# Substitutions in a minibinder against ATP synthase subunit delta

Target, ATP synthase subunit delta from Lachnospiraceae: MSRTGRLYGDSLYDLAAGEGLEEAIREQMEQIRELFRENPAYVKLLSQPVIPLEERKKLIEEAFGSQAERYLVNFLKLLCDRGLLREYPECCRAFAARYDRDRGIVRAEAVSAVRLSEEQMEALRKKLEKFSGRQVKLSQRLDPGVLGGLRVEMEGKSLDGTVKGRLQGIAEKLNEMT

Starting binder, 68 residues: MSEESLSERIERLVRDYQAEQTDEYEALRALAASEGLTVREFFEREKREARVQRLIDLQENGIIVFPQ

The predicted pose of the binder on its target:
Amino acid sequence: MSRTGRLYGDSLYDLAAGEGLEEAIREQMEQIRELFRENPAYVKLLSQPVIPLEERKKLIEEAFGSQAERYLVNFLKLLCDRGLLREYPECCRAFAARYDRDRGIVRAEAVSAVRLSEEQMEALRKKLEKFSGRQVKLSQRLDPGVLGGLRVEMEGKSLDGTVKGRLQGIAEKLNEMT
Amino acid sequence: MSEESLSERIERLVRDYQAEQTDEYEALRALAASEGLTVREFFEREKREARVQRLIDLQENGIIVFPQ
Repeated sequence: MSRTGRLYGDSLYDLAAGEGLEEAIREQMEQIRELFRENPAYVKLLSQPVIPLEERKKLIEEAFGSQAERYLVNFLKLLCDRGLLREYPECCRAFAARYDRDRGIVRAEAVSAVRLSEEQMEALRKKLEKFSGRQVKLSQRLDPGVLGGLRVEMEGKSLDGTVKGRLQGIAEKLNEMT
Repeated sequence: MSEESLSERIERLVRDYQAEQTDEYEALRALAASEGLTVREFFEREKREARVQRLIDLQENGIIVFPQ
């Protein structure tokens, strides 16, 4: 699949942020993303080239015109016009990533051989916040092949080298559990 | 007025569009019958007509299942 959705999502974010609407639009984009997943017939209908574009845009307006910000409604019409509605999930991902970055939120993933408890996850999240100086959203993924029993990825980069000493207490606690 | 959820609204919009196209299909079926043709024979003859091609495409793409 093309990377076009990232370009369009980034462009929408720039417009939204310029108007102070990024929070509202982010929430609405996620709601509509779920609606599209739940209603594939609607998305297929909007994707039919033999239906005049004006009629397809009218269906978009009737569905969302009173429920969503005008920028977002017009964005959906633009995607429809360009035959890019299938890229909408990637647009949402790109928008959300920009939203989090501008708010100083860092996404991190703990990749571990053994599932971490809620207490272990919270302890790790707090240490990552102290290390980075930023708010951290932490998730976990199991990978039995991970060396040392735990790896942390932050902003798509491994945190191994420079933070190893600060995280060593958690890694040692996890090893003690085996 | 209406306390229709957004999901219900989207489902209704699809249903209303499908109903409109089904009405057009039924009119074309009646026309085919008046000429002694099945719907299939009529559509094969009239493929170049945009409204017929739209109905064919909508069925082939799974948007509508027309009654037999």

The target's site is mostly helical, with nonpolar Leu35, Leu45, Leu59, Ala63 and Phe64 alongside Tyr42 and the acidic Glu38, Glu55 and Glu62. Loops add Asn39, Gln48, Val50, Ile51 and Gln67. The binder meets it with helix 1, helix 3 and a loop.

All structures and binding effects here are model predictions, not experimental findings. Each variant is built on and compared with the reference, the best design so far.

## Variant 1

Problem: Could Leu13→Lys/Val14→Asp give the binder a tighter hold on the target?

Solution: No, the predicted hold is far looser. In the reference, these helix 1 residues lie against the target, Leu13 on Glu62 and Ala63, Val14 on Ala41 and Tyr42. The variant has no reliable bound structure. Burying charges probably costs too much, though neither substitution can be blamed individually.

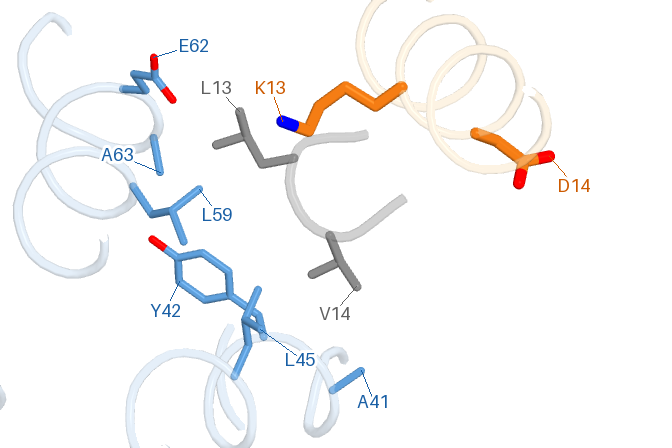
Leu13→Lys/Val14→Asp overlaid on the reference pose near target Ala41, Tyr42, Glu62 and Ala63, with old side chains gray, new ones orange and target residues blue. The close-ups each come from a single predicted structure, whose polar contacts are dashed; the discussion ignores those that don't recur across predictions.

## Variant 2

Problem: Is predicted binding better after Glu11→Gln/Tyr17→Phe, or not?

Solution: Better, yes. In helix 1, Glu11 only grazes target Asn39, whereas Gln11 hydrogen-bonds to it. Phe17 keeps the tyrosine's contacts with target Leu45 and Ile51, nonpolar partners that may prefer a ring without a hydroxyl. Binder Glu20 also ends up near the like-charged target Glu55. Either substitution could supply the gain, and both enter the reference.

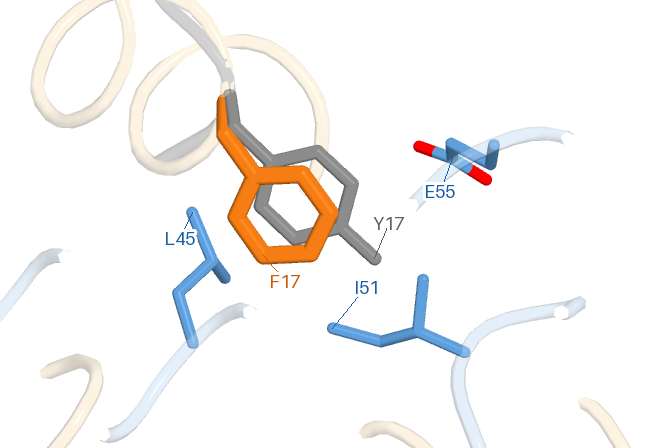
Tyr17→Phe with target Leu45, Ile51 and Glu55.

## Variant 3

Problem: Does Ser7→Trp/Val14→Leu compromise binding relative to the reference?

Solution: Yes, the prediction is that it does so severely. Ser7, in helix 1, just brushes target Leu35, Glu38 and Asn39, while Val14 rests on Ala41 and Tyr42. With both enlarged, no dependable complex emerges. Crowding is plausible at either position.

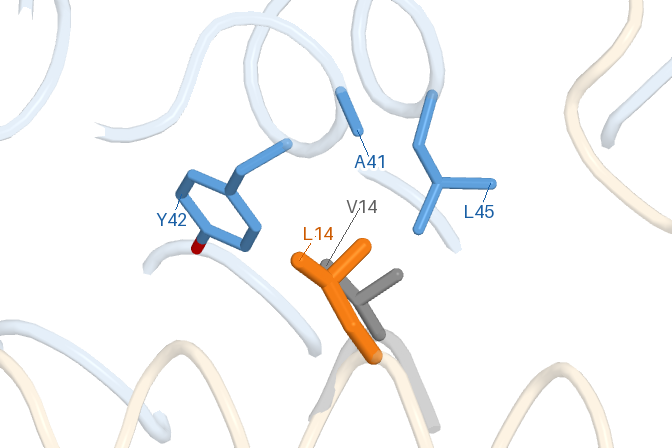
Val14→Leu with target Ala41, Tyr42 and Leu45.

## Variant 4

Problem: Does the Glu20→Arg variant bind the target more tightly than the reference does?

Solution: No, it is predicted to bind less tightly. Glu20, in helix 1, sits near target Glu55, so reversing its charge looks attractive. Yet Arg20 finds no lasting partner, and binder Ile63 loses contact with target Lys44. Removing an apparent repulsion does not guarantee a salt bridge, and the contacts leave the decline largely unexplained.

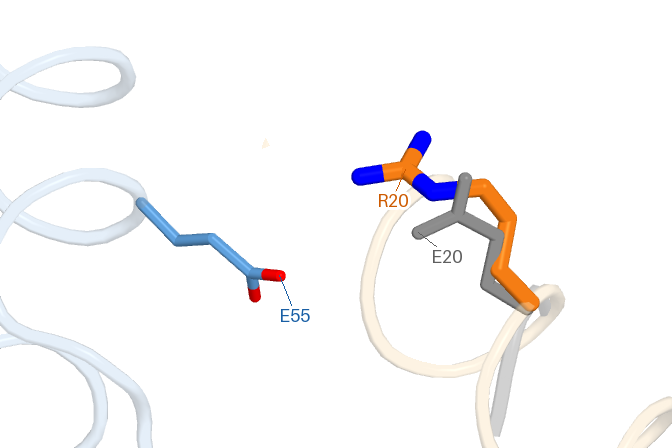
Glu20→Arg with target Glu55.

## Variant 5

Problem: Would the Ile10→Leu variant bind the target more weakly than the reference, or more strongly?

Solution: More strongly, by prediction. Both side chains reach from helix 1 to target Leu35, Asn39, Tyr42 and Phe64, and binder Gln11 actually loses its hydrogen bond to Asn39. The contacts therefore do not explain the gain. Leucine may fit this largely nonpolar patch better, or help through its greater helix preference. Leu10 joins the reference.

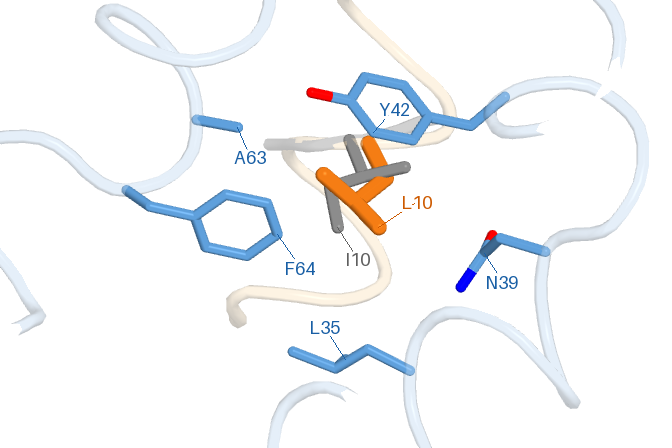
Ile10→Leu with target Leu35, Asn39, Tyr42 and Phe64.

## Variant 6

Problem: Rate Gln11→Lys/Arg54→Tyr as positive, negative or null for predicted affinity.

Solution: Strongly negative. Lys11 restores a hydrogen bond to target Asn39, which Gln11 now hardly reaches. In helix 3, however, Arg54 has a salt bridge to target Glu55 in this reference, and Tyr54 instead leans on Pro52. Binder Leu58 also leaves target Val50, Asn61 loses its backbone hydrogen bond with target Lys44, and Glu20 is no longer near Glu55. A loosened helix 3 may be responsible, but the substitutions are not tested separately.

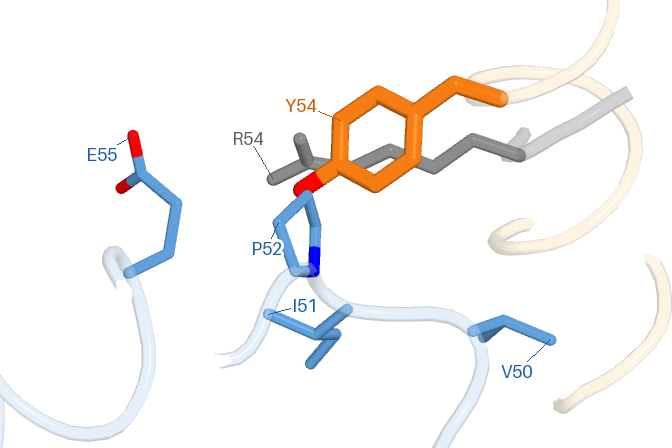
Arg54→Tyr with target Val50, Ile51, Pro52 and Glu55.

## Variant 7

Problem: Could Leu6→Asp give the binder a tighter hold on the target?

Solution: No, a much looser hold is expected. Leu6, early in helix 1, covers target Leu35 and Gln67. With aspartate, the binder cannot be placed with confidence. A short, charged side chain is presumably a poor replacement for leucine against nonpolar Leu35.

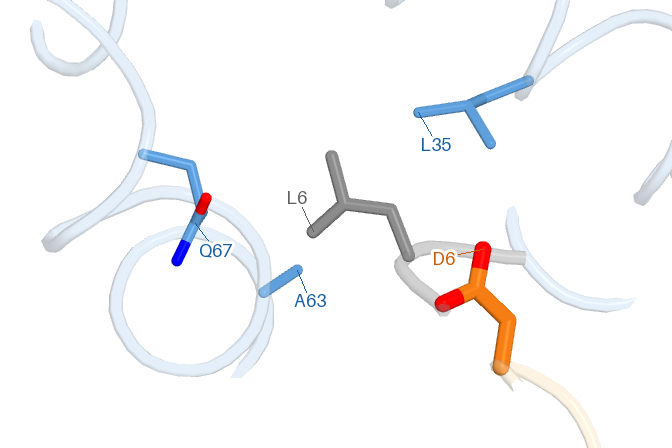
Leu6→Asp overlaid on the reference pose near target Leu35, Ala63 and Gln67.

## Variant 8

Problem: Is binding better after Leu10→Gln, or not?

Solution: It is not; the model makes it far worse. Leu10 nestles among target Leu35, Asn39, Tyr42 and Phe64, while the glutamine variant yields no trustworthy binding arrangement. Since isoleucine also serves here, the patch appears to need a hydrocarbon side chain. A buried amide would shed water with little compensation.

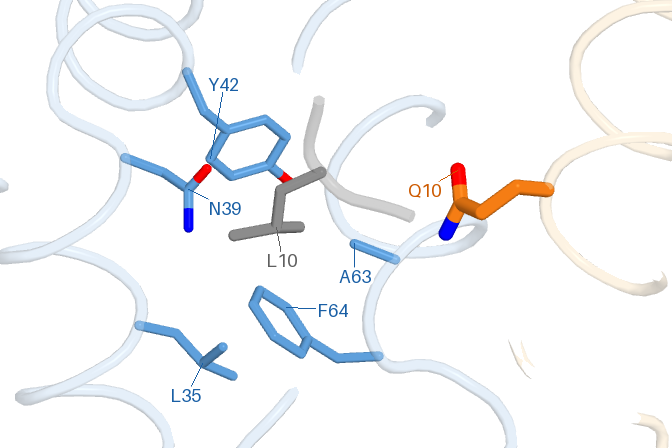
Leu10→Gln overlaid on the reference pose near target Leu35, Asn39, Tyr42 and Phe64.

## Variant 9

Problem: Does Glu3→Gly compromise binding relative to the reference?

Solution: No, it roughly matches it in the prediction. Position 3 lies in the loop before helix 1, and neither residue touches the target consistently. Losing a charge and adding flexibility here seem to matter little. The reference keeps Glu3.

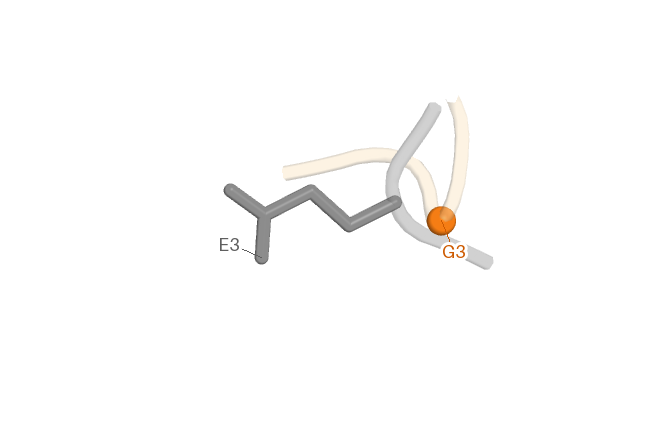
Glu3→Gly, with no target residue close enough to draw.

## Variant 10

Problem: Does the Arg9→His/Leu13→Gln variant bind the target more tightly than the reference does?

Solution: No, far less tightly, as modelled. In helix 1, His9 still touches target Ala63 but lacks the arginine's hydrogen bond to its backbone. Gln13 trades target Glu62 and Ala63 for Tyr42 and Leu59, hydrogen-bonding to the former and to the backbone of the latter. Binder Leu6 gains target Phe64, but Leu10 loses Leu35, Arg54 its bridge to Glu55, and Asp57 its contact with Val50. The new bonds apparently cannot repay this rearrangement, whichever substitution drives it.

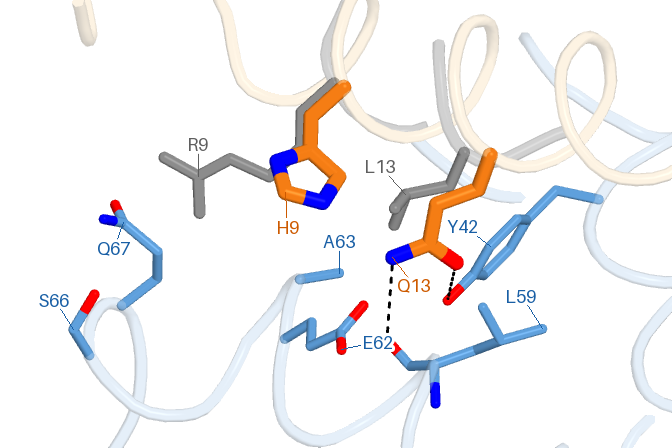
Arg9→His/Leu13→Gln with target Tyr42, Leu59, Glu62 and Ala63.

## Variant 11

Problem: Would the Leu6→Phe variant bind the target more weakly than the reference, or more strongly?

Solution: Much more weakly, the model suggests. Leucine's contacts with target Leu35 and Gln67 give way to an uncertain placement of the whole binder. Phenylalanine is nonpolar but larger and more rigid. Together with Leu6→Asp, this implies that position 6 depends on shape as well as hydrophobicity.

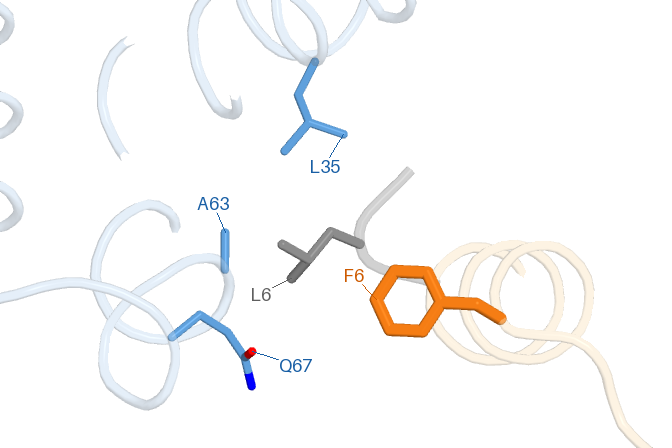
Leu6→Phe overlaid on the reference pose near target Leu35, Ala63 and Gln67.

## Variant 12

Problem: Rate Ser7→Glu as positive, negative or null for affinity.

Solution: Negative, by a wide predicted margin. Ser7 now hydrogen-bonds to target Asn39, whereas Glu7 presses on Leu35 and brings its charge near Glu38. Binder Leu10 loses target Leu35 and Asn39, Leu6 shifts from Gln67 to Phe64, and Gln11 regains its bond to Asn39. Bulk and repulsion probably disturb the seating of helix 1. A need for a small residue would also fit variant 3.

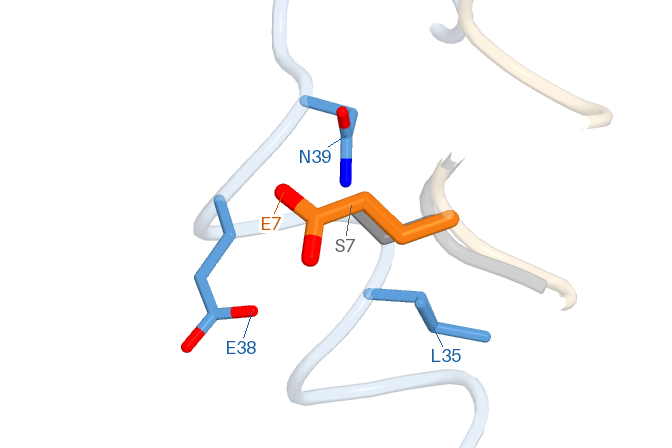
Ser7→Glu with target Leu35, Glu38 and Asn39.

## Variant 13

Problem: Could Asp57→Thr give the binder a tighter hold on the target?

Solution: Yes, a tighter hold is predicted. This helix 3 position touches target Val50 both before and after, so no new partner accounts for the gain. Threonine removes a charge and offers a methyl group, which probably suits a valine neighbour. Thr57 joins the reference.

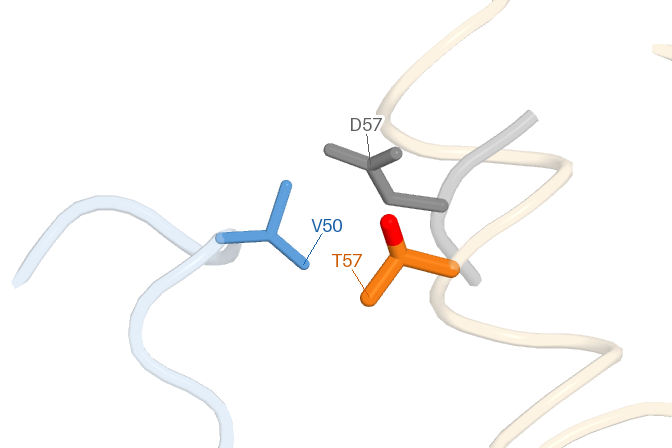
Asp57→Thr with target Val50.

## Variant 14

Problem: Is binding better after Leu13→Phe, or not?

Solution: No, computed binding is far worse. Phe13 keeps the leucine's contacts with target Glu62 and Ala63 and adds Leu59, but binder Arg9 no longer packs against Ala63. The ring may displace its neighbour. With variants 1 and 10, this suggests that leucine's size and nonpolar character both suit the position.

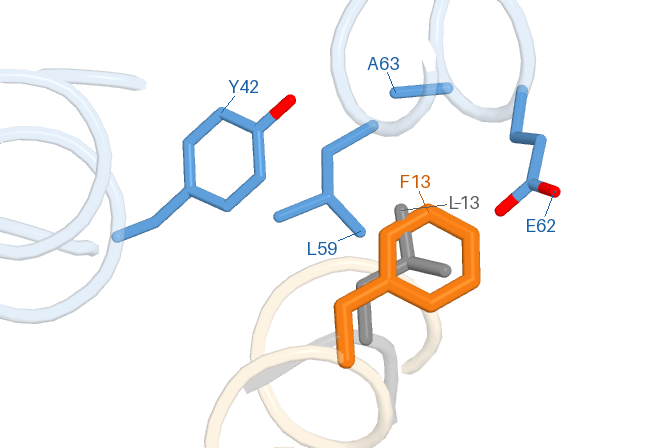
Leu13→Phe with target Tyr42, Leu59, Glu62 and Ala63.

## Variant 15

Problem: Does Ala50→Gln compromise binding relative to the reference?

Solution: No, predicted binding is about equal. At this position in the binder's helix 3, neither alanine nor the longer, polar glutamine engages the target steadily, which likely explains the indifference. The reference keeps Ala50.

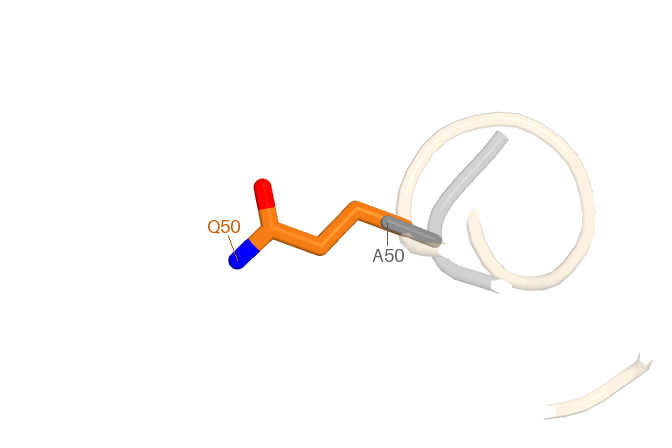
Ala50→Gln, with no target residue close enough to draw.

## What the predictions favor

The best design is variant 13, carrying Ile10→Leu/Glu11→Gln/Tyr17→Phe/Asp57→Thr. Its interface is modelled with confidence, and its predicted binding far exceeds that of the starting binder.

Final binder: MSEESLSERLQRLVRDFQAEQTDEYEALRALAASEGLTVREFFEREKREARVQRLITLQENGIIVFPQ

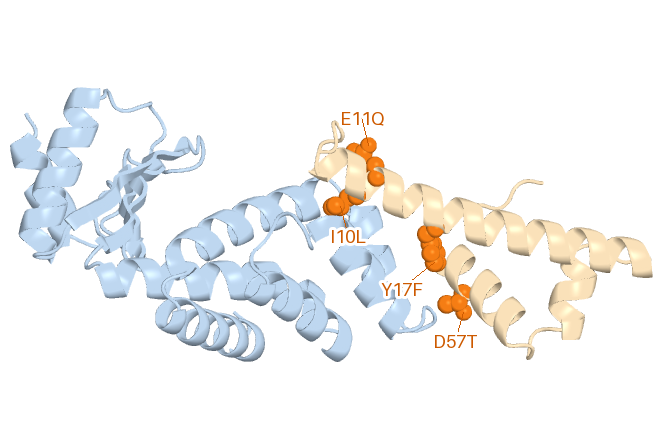
The final complex, with the target pale blue, the binder pale orange and side chains that differ from the start as orange spheres.

The predictions favor a closely fitted nonpolar face on binder helix 1: leucine at 6 against target Leu35, at 10 against Leu35, Tyr42 and Phe64, and at 13 against Ala63. Val14 covers target Ala41 and Tyr42, and Phe17 covers Leu45 and Ile51, though both positions are changed only in paired substitutions. Alongside, the small Ser7 hydrogen-bonds to target Asn39, and Arg9 to the backbone of Ala63.

On helix 3, uncharged threonine is favored over aspartate at 57, joining Arg54 and Leu58 around target Val50. Binder Asn61 hydrogen-bonds with target Lys44 and Gln48, and Ile63 in the following loop packs against Lys44, Leu45 and Gln48. Binder positions 3 and 50 tolerate the changes tried.

The predictions argue against polar or charged residues at binder positions 6 and 10, phenylalanine at 6 or 13, glutamate at 7 and arginine at 20. They give no reason to sacrifice well-fitted nonpolar packing for an extra hydrogen bond or a larger side chain.